The binder covers an exposed stretch of β-sheet on bacterial ribosome-binding factor A, together with parts of the nearby helices and the first few residues of the chain. It is a nanobody, with its CDR3 loop lying along the edge of the target's sheet. The structures and outcomes here are model predictions, so experiments could tell a different story.

Target sequence: MKISERSQKLAHVIQSQLPALVDKFTTPNQVGFLTVSAVEVSGDLGVADIFVNTIGGPKDYIKYLAKIAPKLQHEIAKIVQTRRVCRFRFVENQAPAYVRKIQDKFED

Starting nanobody: QVQLVESGGGLVQPGGSLRLSCAASGFDISDYVMGWYRQAPGKQRELVARFKVGKSPLYADSVKGRFTISGDNAKNTVYLQMNSLKPEDTAVYYCNAREKGSGDEEVAIGYWGQGTQVTVSS

Folding the sequences together gives this model.
């Protein structure tokens, strides 16, 4: 089976537009700085798997994203000029475990 | 702890073949949705192939007929056989694992490997 052109176009829009939309509707204390690494839209356009991580967000930021998902879906629907878009599922990217004695400067 | 380690990338001439491997530890690949993604410079990371036990593999249109994804449960490893390679296949290839969704779940856990470079050049 192949990925449809419609699924690919929608995935591209979500990946490029979603971080700015999240910044618009949230504060850093709710989500931090959201990064979207990839988006996979199902062939029937029913679900978008959105791979995310945060910089500086709280541990439960992803539950907050899920709570506002309908608003984000509505905004993406306006951008692509359609009545509605697929349901968003946020896939939290897990960092690999490793030993740290000195943290990166970024985390300071 | 979960790790995904890709290997098998390299430099090949157009028309050549490579086989990428993604060795998984910390979970059984049969319990996850496994996939290969690629990212060329200046481009978004895109799905190349998806593997889920019990389902037919899904391929990007640009690689259909040339690439084959498969899994070996005994070795807990997923492979991407890449044939008839073209310069436009040049990218870093990433292995990905995500939890299988169940109906109305809006959150899942995912893992990425560090990537392996594939370069197709004369």
């Amino acid at each position: 089976m192949k990925i449809s052109e419609r699924s690919q176009k929608l995935a591209h829009v979500i990946q490029s537009q979603l971080p700015a939309l999240v910044d618009k509707f949230t504060t850093p204390n709710q989500v931090g700085f959201l990064t979207v690494s990839a988006v996979e839209v199902s062939g029937d356009l029913g679900v978008a798997d959105i791979f995310v991580n945060t910089i500086g967000g709280p541990k439960d930021y992803i539950k907050y994203l899920a709570k506002i998902a309908p608003k984000l879906q509505h905004e993406i629907a306006k951008i692509v000029q359609t009545r509605r878009v697929c349901r968003f599922r946020f896939v939290e990217n897990q960092a690999p475990a490793y030993v740290r004695k000195i943290q990166d400067k970024f985390e300071d | 702890q979960v790790q995904l380690v890709e290997s098998g990338g390299g430099l090949v001439q157009p028309g050549g073949s490579l086989r990428l491997s993604c060795a998984a530890s910390g979970f059984d690949i049969s319990d996850y949705v496994m996939g290969w993604y690629r990212q060329a410079p200046g481009k978004q990371r895109e799905l190349v192939a998806r593997f889920k036990v019990g389902k037919s593999p899904l391929y990007a249109d640009s690689v259909k007929g040339r690439f084959t994804i498969s899994g070996d449960n005994a070795k807990n490893t997923v492979y991407l056989q890449m044939n008839s390679l073209k310069p436009e296949d040049t990218a870093v290839y990433y292995c990905n694992a995500r939890e299988k969704g169940s109906g109305d779940e809006e959150v899942a856990i995912g893992y990425w490997g560090q990537g392996t470079q594939v370069t197709v050049s004369s």

Residues are numbered sequentially along each chain, without an antibody numbering scheme. Every swap is in the binder, and each variant is compared with the working design, the best one so far.

## Variant 1

What does R98K do in CDR3? The ranking is essentially unchanged, and the starting nanobody remains the working design. Binder Arg98 forms salt bridges with target Glu40 and Asp49 and rests against Phe51 and Val91, near the like-charged Arg89. Lysine gives up Val91 but keeps the salt bridges, suggesting that either positive side chain suits this acidic patch.

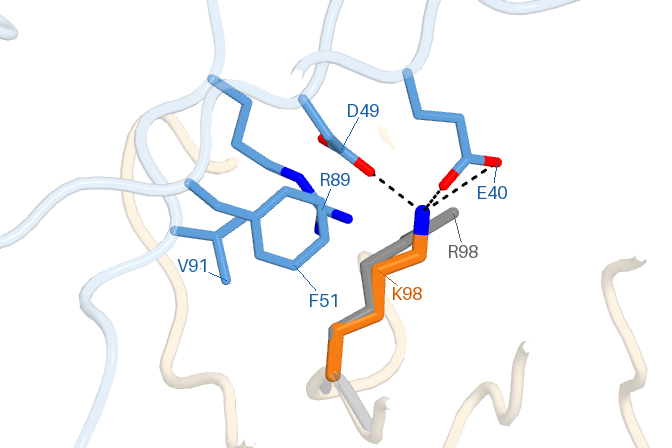
R98K beside target Glu40, Asp49 and Phe51, with the old side chain gray, the new one orange and target residues blue. In every panel, a dashed line is a polar contact in that particular model; the text counts only contacts that most of the models share.

## Variant 2

How does G103K + E106D fare? It ranks far lower, and no reliable binding arrangement emerges. In the working design, binder Gly103 has a backbone hydrogen bond to target Arg87, and binder Glu106 pairs backbone to backbone with target Phe90. A lysine near Arg87 might be repelled, but the effects of the swaps cannot be separated.

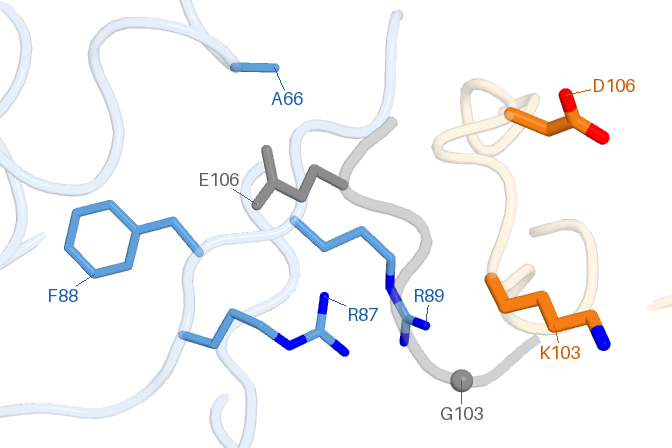
G103K + E106D overlaid on the working design's pose, near target Arg87, Phe88 and Arg89.

## Variant 3

What happens with L58S + R98K? The ranking holds about level, so neither swap is adopted. Binder Leu58, in CDR2, lies against target Met1, Lys2 and Ile3. The small, polar serine loses that contact, and binder Tyr59 loses its backbone bonds there, while Lys98 keeps its salt bridges. This grip on the target's N-terminus appears to contribute little.

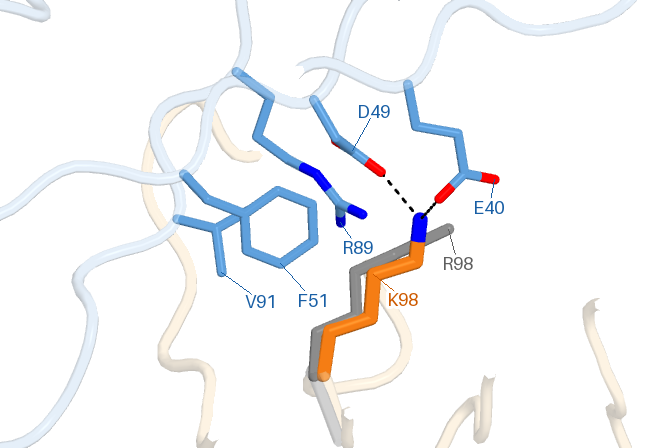
The R98K swap with target Glu40, Asp49 and Phe51.

## Variant 4

Where does E106D + I109T rank? It comes in lower than the working design. Binder Asp106 keeps the backbone pairing with target Phe90 and adds a salt bridge to Arg87, while binder Thr109 meets target Gln94 as isoleucine did. Elsewhere, binder Asp61 loses its salt bridge to target Lys2, and binder Arg98 fits less closely against target Asp49. A new charge pair does not guarantee a better design.

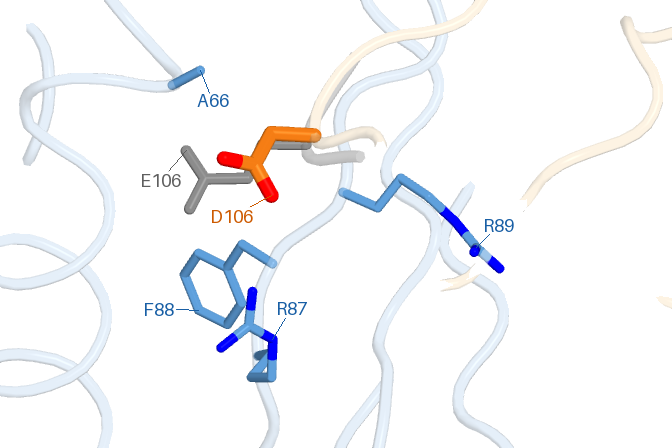
E106D near target Ala66, Arg87 and Arg89.

## Variant 5

What is the effect of R98K + Y111A? The pair is predicted to destabilize the complex severely, leaving the binder without a well-defined position. Binder Tyr111 normally rests on target Gln94, and alanine removes its broad aromatic ring. Since R98K alone is neutral, Y111A is the likelier cause, though it is not tested by itself.

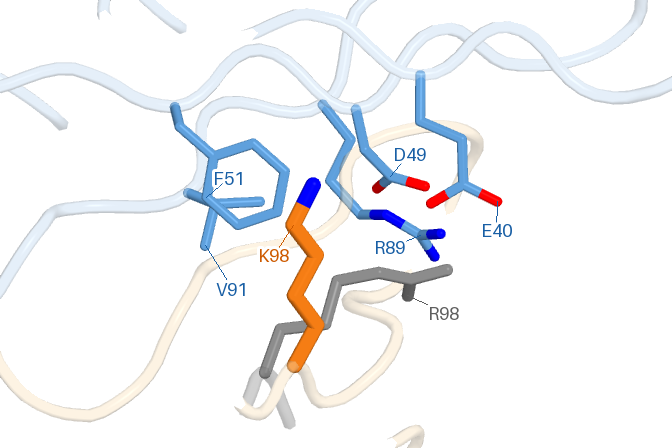
R98K overlaid on the working design's pose, with target Glu40, Asp49 and Phe51.

## Variant 6

How does D104L compare? This variant ranks lower. Binder Asp104 only grazes target Arg87, as does the leucine, so the contacts do not explain the drop. Possibly an exposed spot near a positive charge suits an acidic side chain better than a greasy one.

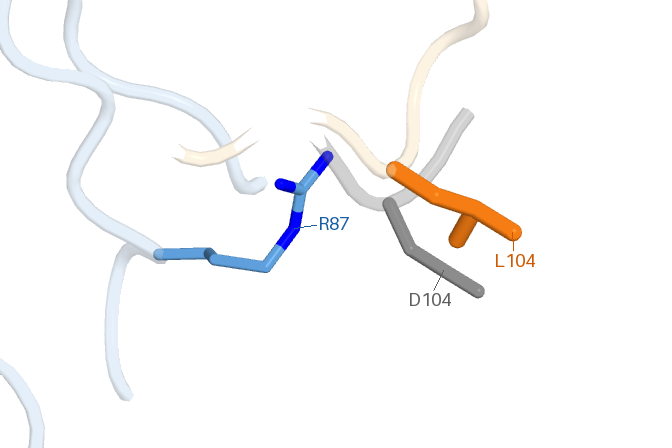
D104L beside target Arg87.

## Variant 7

What follows from V107P + A108N? The ranking falls a long way, and the binder cannot be placed with confidence. Binder Val107 leans on target Ile62, while binder Ala108 pairs its backbone with target Phe90 and Glu92, like an extra strand of the sheet. Proline restricts the backbone and may distort that strand, though asparagine could share the blame.

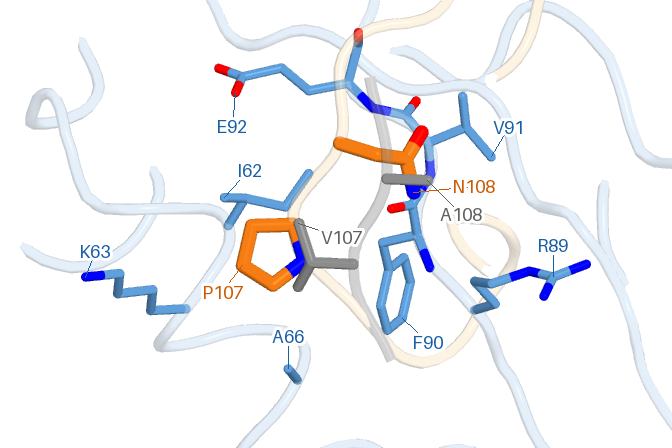
V107P + A108N overlaid on the working design's pose, near target Ile62, Phe90 and Glu92.

## Variant 8

How is A108M + Y111S predicted to behave? It ranks much lower, with no dependable model of the complex. Methionine adds a long, flexible side chain where the binder pairs with target Phe90 and Glu92, and serine removes the ring that meets target Gln94. The result echoes the earlier loss of binder Tyr111, so it says little about methionine itself.

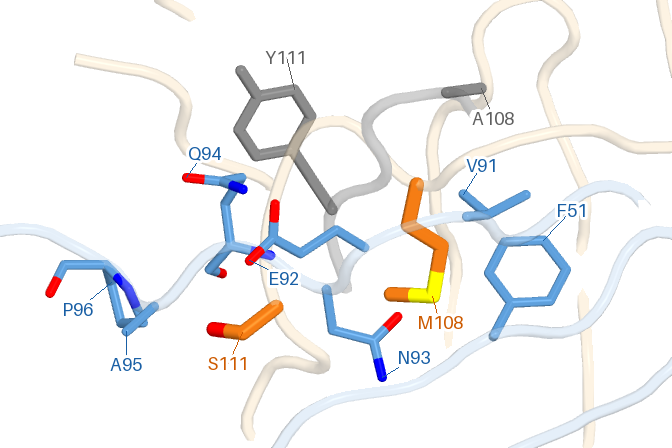
A108M + Y111S overlaid on the working design's pose, near target Val91, Glu92 and Gln94.

## Variant 9

What does D104M + Y111R do? Strong destabilization of the complex is predicted, and the binder's placement becomes uncertain. Binder Asp104 has only a glancing contact with target Arg87 to lose, whereas binder Tyr111 sits against target Gln94. Arginine's bulk may be no substitute for an aromatic ring, although the methionine could also contribute.

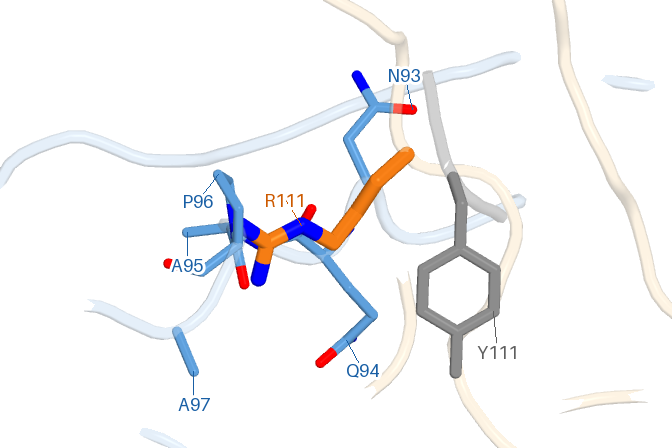
Y111R overlaid on the working design's pose, near target Asn93, Gln94 and Pro96.

## Variant 10

What is the outcome of A108I? It is predicted to stabilize the complex, and this variant becomes the working design. Binder Ile108 keeps alanine's backbone bonds to target Phe90 and Glu92 and now also presses against Arg89 and Val91. Isoleucine is branched, nonpolar and well suited to strands, so it plausibly supports the pairing while covering more of the sheet. The gain comes despite binder Trp112 losing its hydrogen bond to target Asn93.

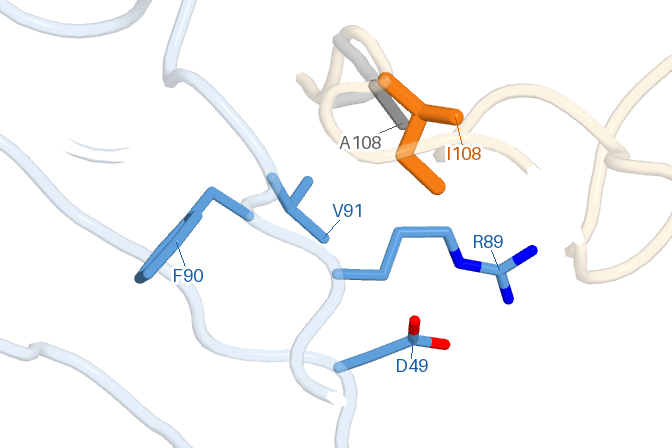
A108I with target Arg89, Phe90 and Val91.

## Variant 11

How does G103E + I108R fare? It ranks lower than the new working design. Binder Arg108 preserves the backbone pairing and the packing, but puts a positive charge close to target Arg89. Binder Glu103 keeps glycine's backbone bond to target Arg87, which gains a salt bridge from binder Glu106 and loses its bond to binder Glu105. Repulsion at position 108 is a plausible cause, but neither swap is isolated.

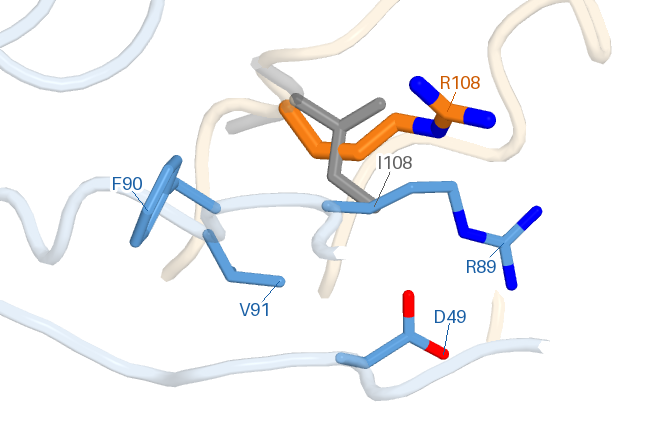
I108R beside target Asp49, Arg89 and Val91.

## Variant 12

What happens with G101L? The variant ranks far lower. Binder Gly101 has no lasting contact with the target, and leucine merely brushes target Arg89, while binder Glu106 slips away from target Ala66. Such modest changes hardly explain so large a fall. The loop may need a backbone shape that glycine adopts most easily.

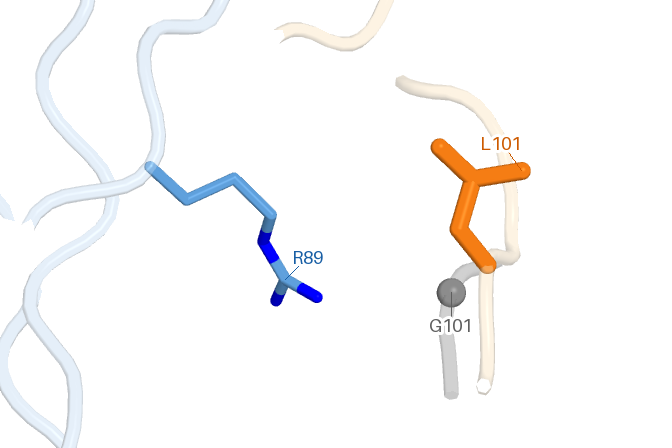
G101L next to target Arg89.

## Variant 13

What does G110K bring? This swap is predicted to destabilize the complex greatly, and no convincing docked structure remains. Binder Gly110 forms backbone hydrogen bonds with target Glu92 and Gln94. Having no side chain probably lets it lie close against the sheet, where a long lysine would struggle for room.

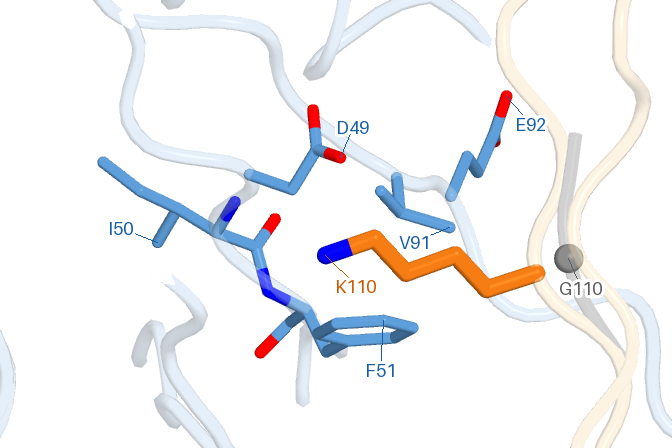
G110K overlaid on the working design's pose, near target Phe51, Val91 and Glu92.

## Variant 14

Where does G101S rank? It falls below the working design, though less steeply than G101L. Serine makes a hydrogen bond to target Arg89 that glycine lacks, while binder Tyr37 loses touch with target Phe51. With both a small polar residue and a large nonpolar one ranking lower, glycine's backbone freedom looks more valuable here than an added contact.

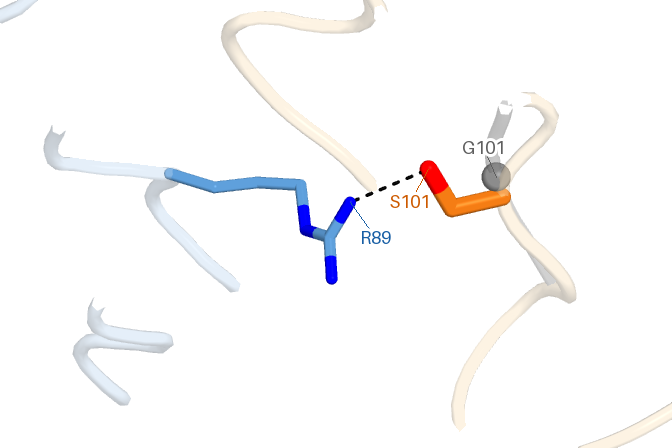
G101S next to target Arg89.

## Variant 15

What is the effect of N96S + G103A? The pair ranks higher and joins A108I in the working design. Binder Ser96 gives up asparagine's contact with target Phe51, and binder Ala103 keeps the backbone bond to target Arg87. Nearby, binder Ser102 gains a backbone bond to target Arg89 and binder Arg98 settles against target Asp49, although binder Tyr37 loses its hydrogen bond to target Glu40. Alanine may steady the loop, or serine may ease crowding, but neither can be credited alone.

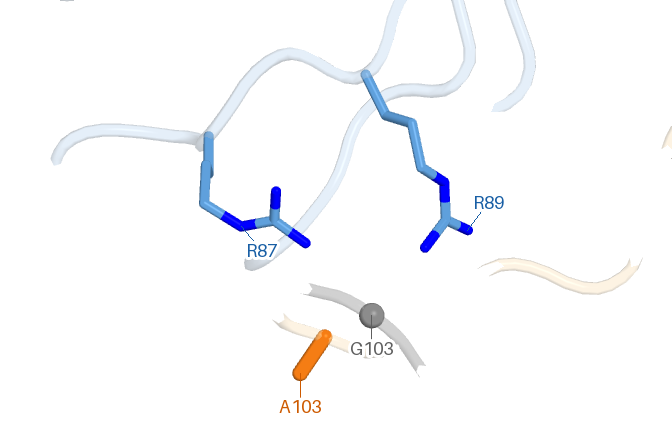
G103A with target Arg87 and Arg89.

## Variant 16

How does P57V + Y59F compare? The complex is predicted to be destabilized, and the swaps are dropped. In CDR2, binder Pro57 pairs its backbone with target Met1, and binder Tyr59 with Met1 and Ile3. Valine and phenylalanine retain only faint contact there. Variant 3 loses Tyr59's bonds without penalty, so the loss of proline's rigidity may matter more than the bonds themselves.

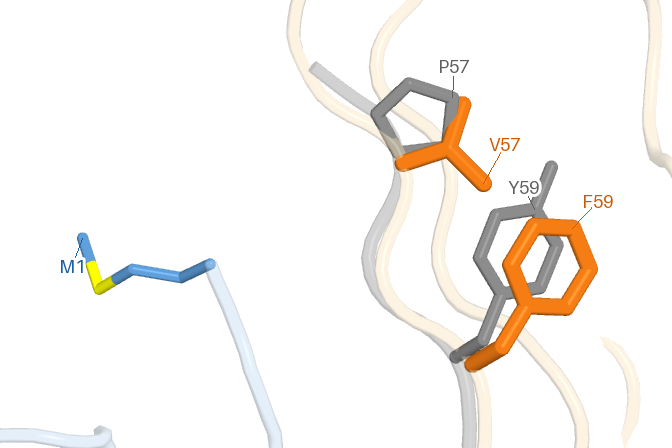
P57V + Y59F near target Met1.

## Variant 17

What comes of R98Y + Y111H? The ranking drops sharply, with no trustworthy placement of the binder. Tyrosine at 98 cannot form salt bridges with target Glu40 and Asp49, and histidine at 111 offers target Gln94 a smaller, more polar ring. Either change could be responsible.

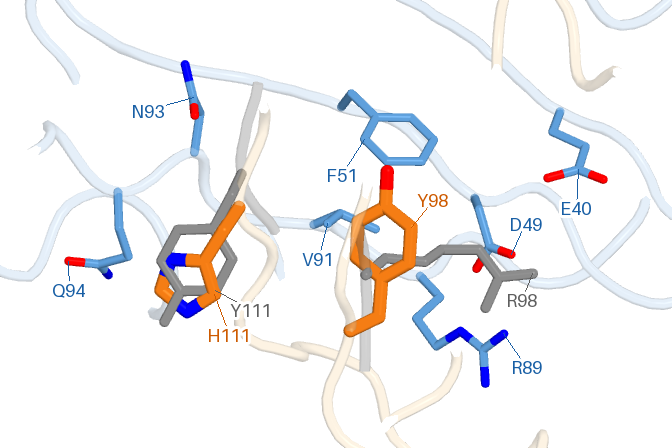
R98Y + Y111H overlaid on the working design's pose, with target Glu40, Asp49 and Gln94.

## Variant 18

What does Y59F do alone? It makes no appreciable difference to the ranking, so the working design stays. Binder Phe59 keeps tyrosine's backbone bonds to target Met1 and Ile3, which need no side-chain hydroxyl. This points to P57V, alone or in combination, as the source of the drop in variant 16.

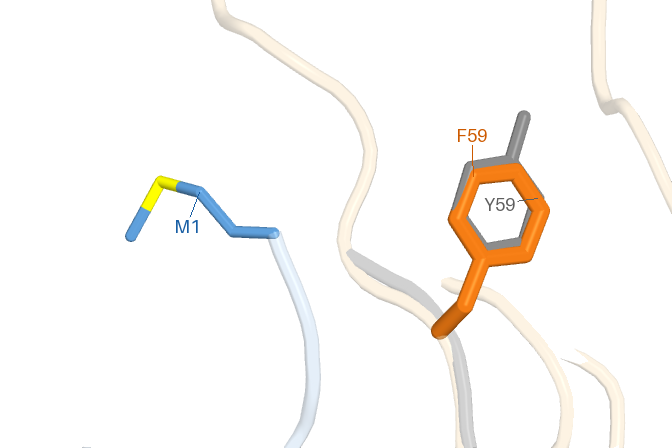
Y59F near target Met1.

## The resulting design

The best design carries N96S + G103A + A108I. It ranks far higher than the starting nanobody, and its interface is predicted with confidence.

Final nanobody: QVQLVESGGGLVQPGGSLRLSCAASGFDISDYVMGWYRQAPGKQRELVARFKVGKSPLYADSVKGRFTISGDNAKNTVYLQMNSLKPEDTAVYYCSAREKGSADEEVIIGYWGQGTQVTVSS

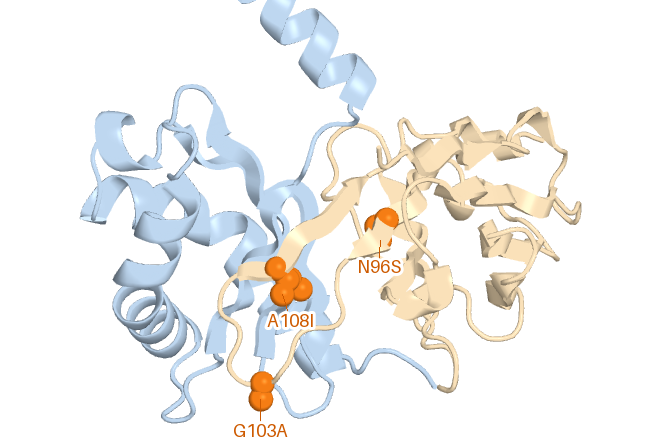
The whole final complex, with the target pale blue, the binder pale orange and the side chains that differ from the start as orange spheres.

## What the target asks of a binder

The predictions favor a CDR3 that extends the target's sheet, with binder positions 106, 108 and 110 pairing along target Phe90, Glu92 and Gln94. Position 108 does best with a branched, nonpolar isoleucine against target Arg89 and Val91, and position 110 favors glycine over a bulky residue. Binder Tyr111 looks worth keeping, since every variant replacing it ranks far lower, though each also carries another swap.

Target Glu40 and Asp49 appear to want a positive partner at binder position 98, either arginine or lysine. In the loop beside target Arg87 and Arg89, the predictions favor glycine at binder position 101, aspartate at 104, and alanine at 103 together with serine at 96. CDR2 tolerates more change at 58 and 59, but Pro57 is probably best retained.

The predictions argue against proline in the pairing strand and against new positive charges near the target's arginines, although both lessons come from combined swaps. They also discourage trading a glycine for a side chain merely to gain a contact, since the shape of the loop seems to count for more.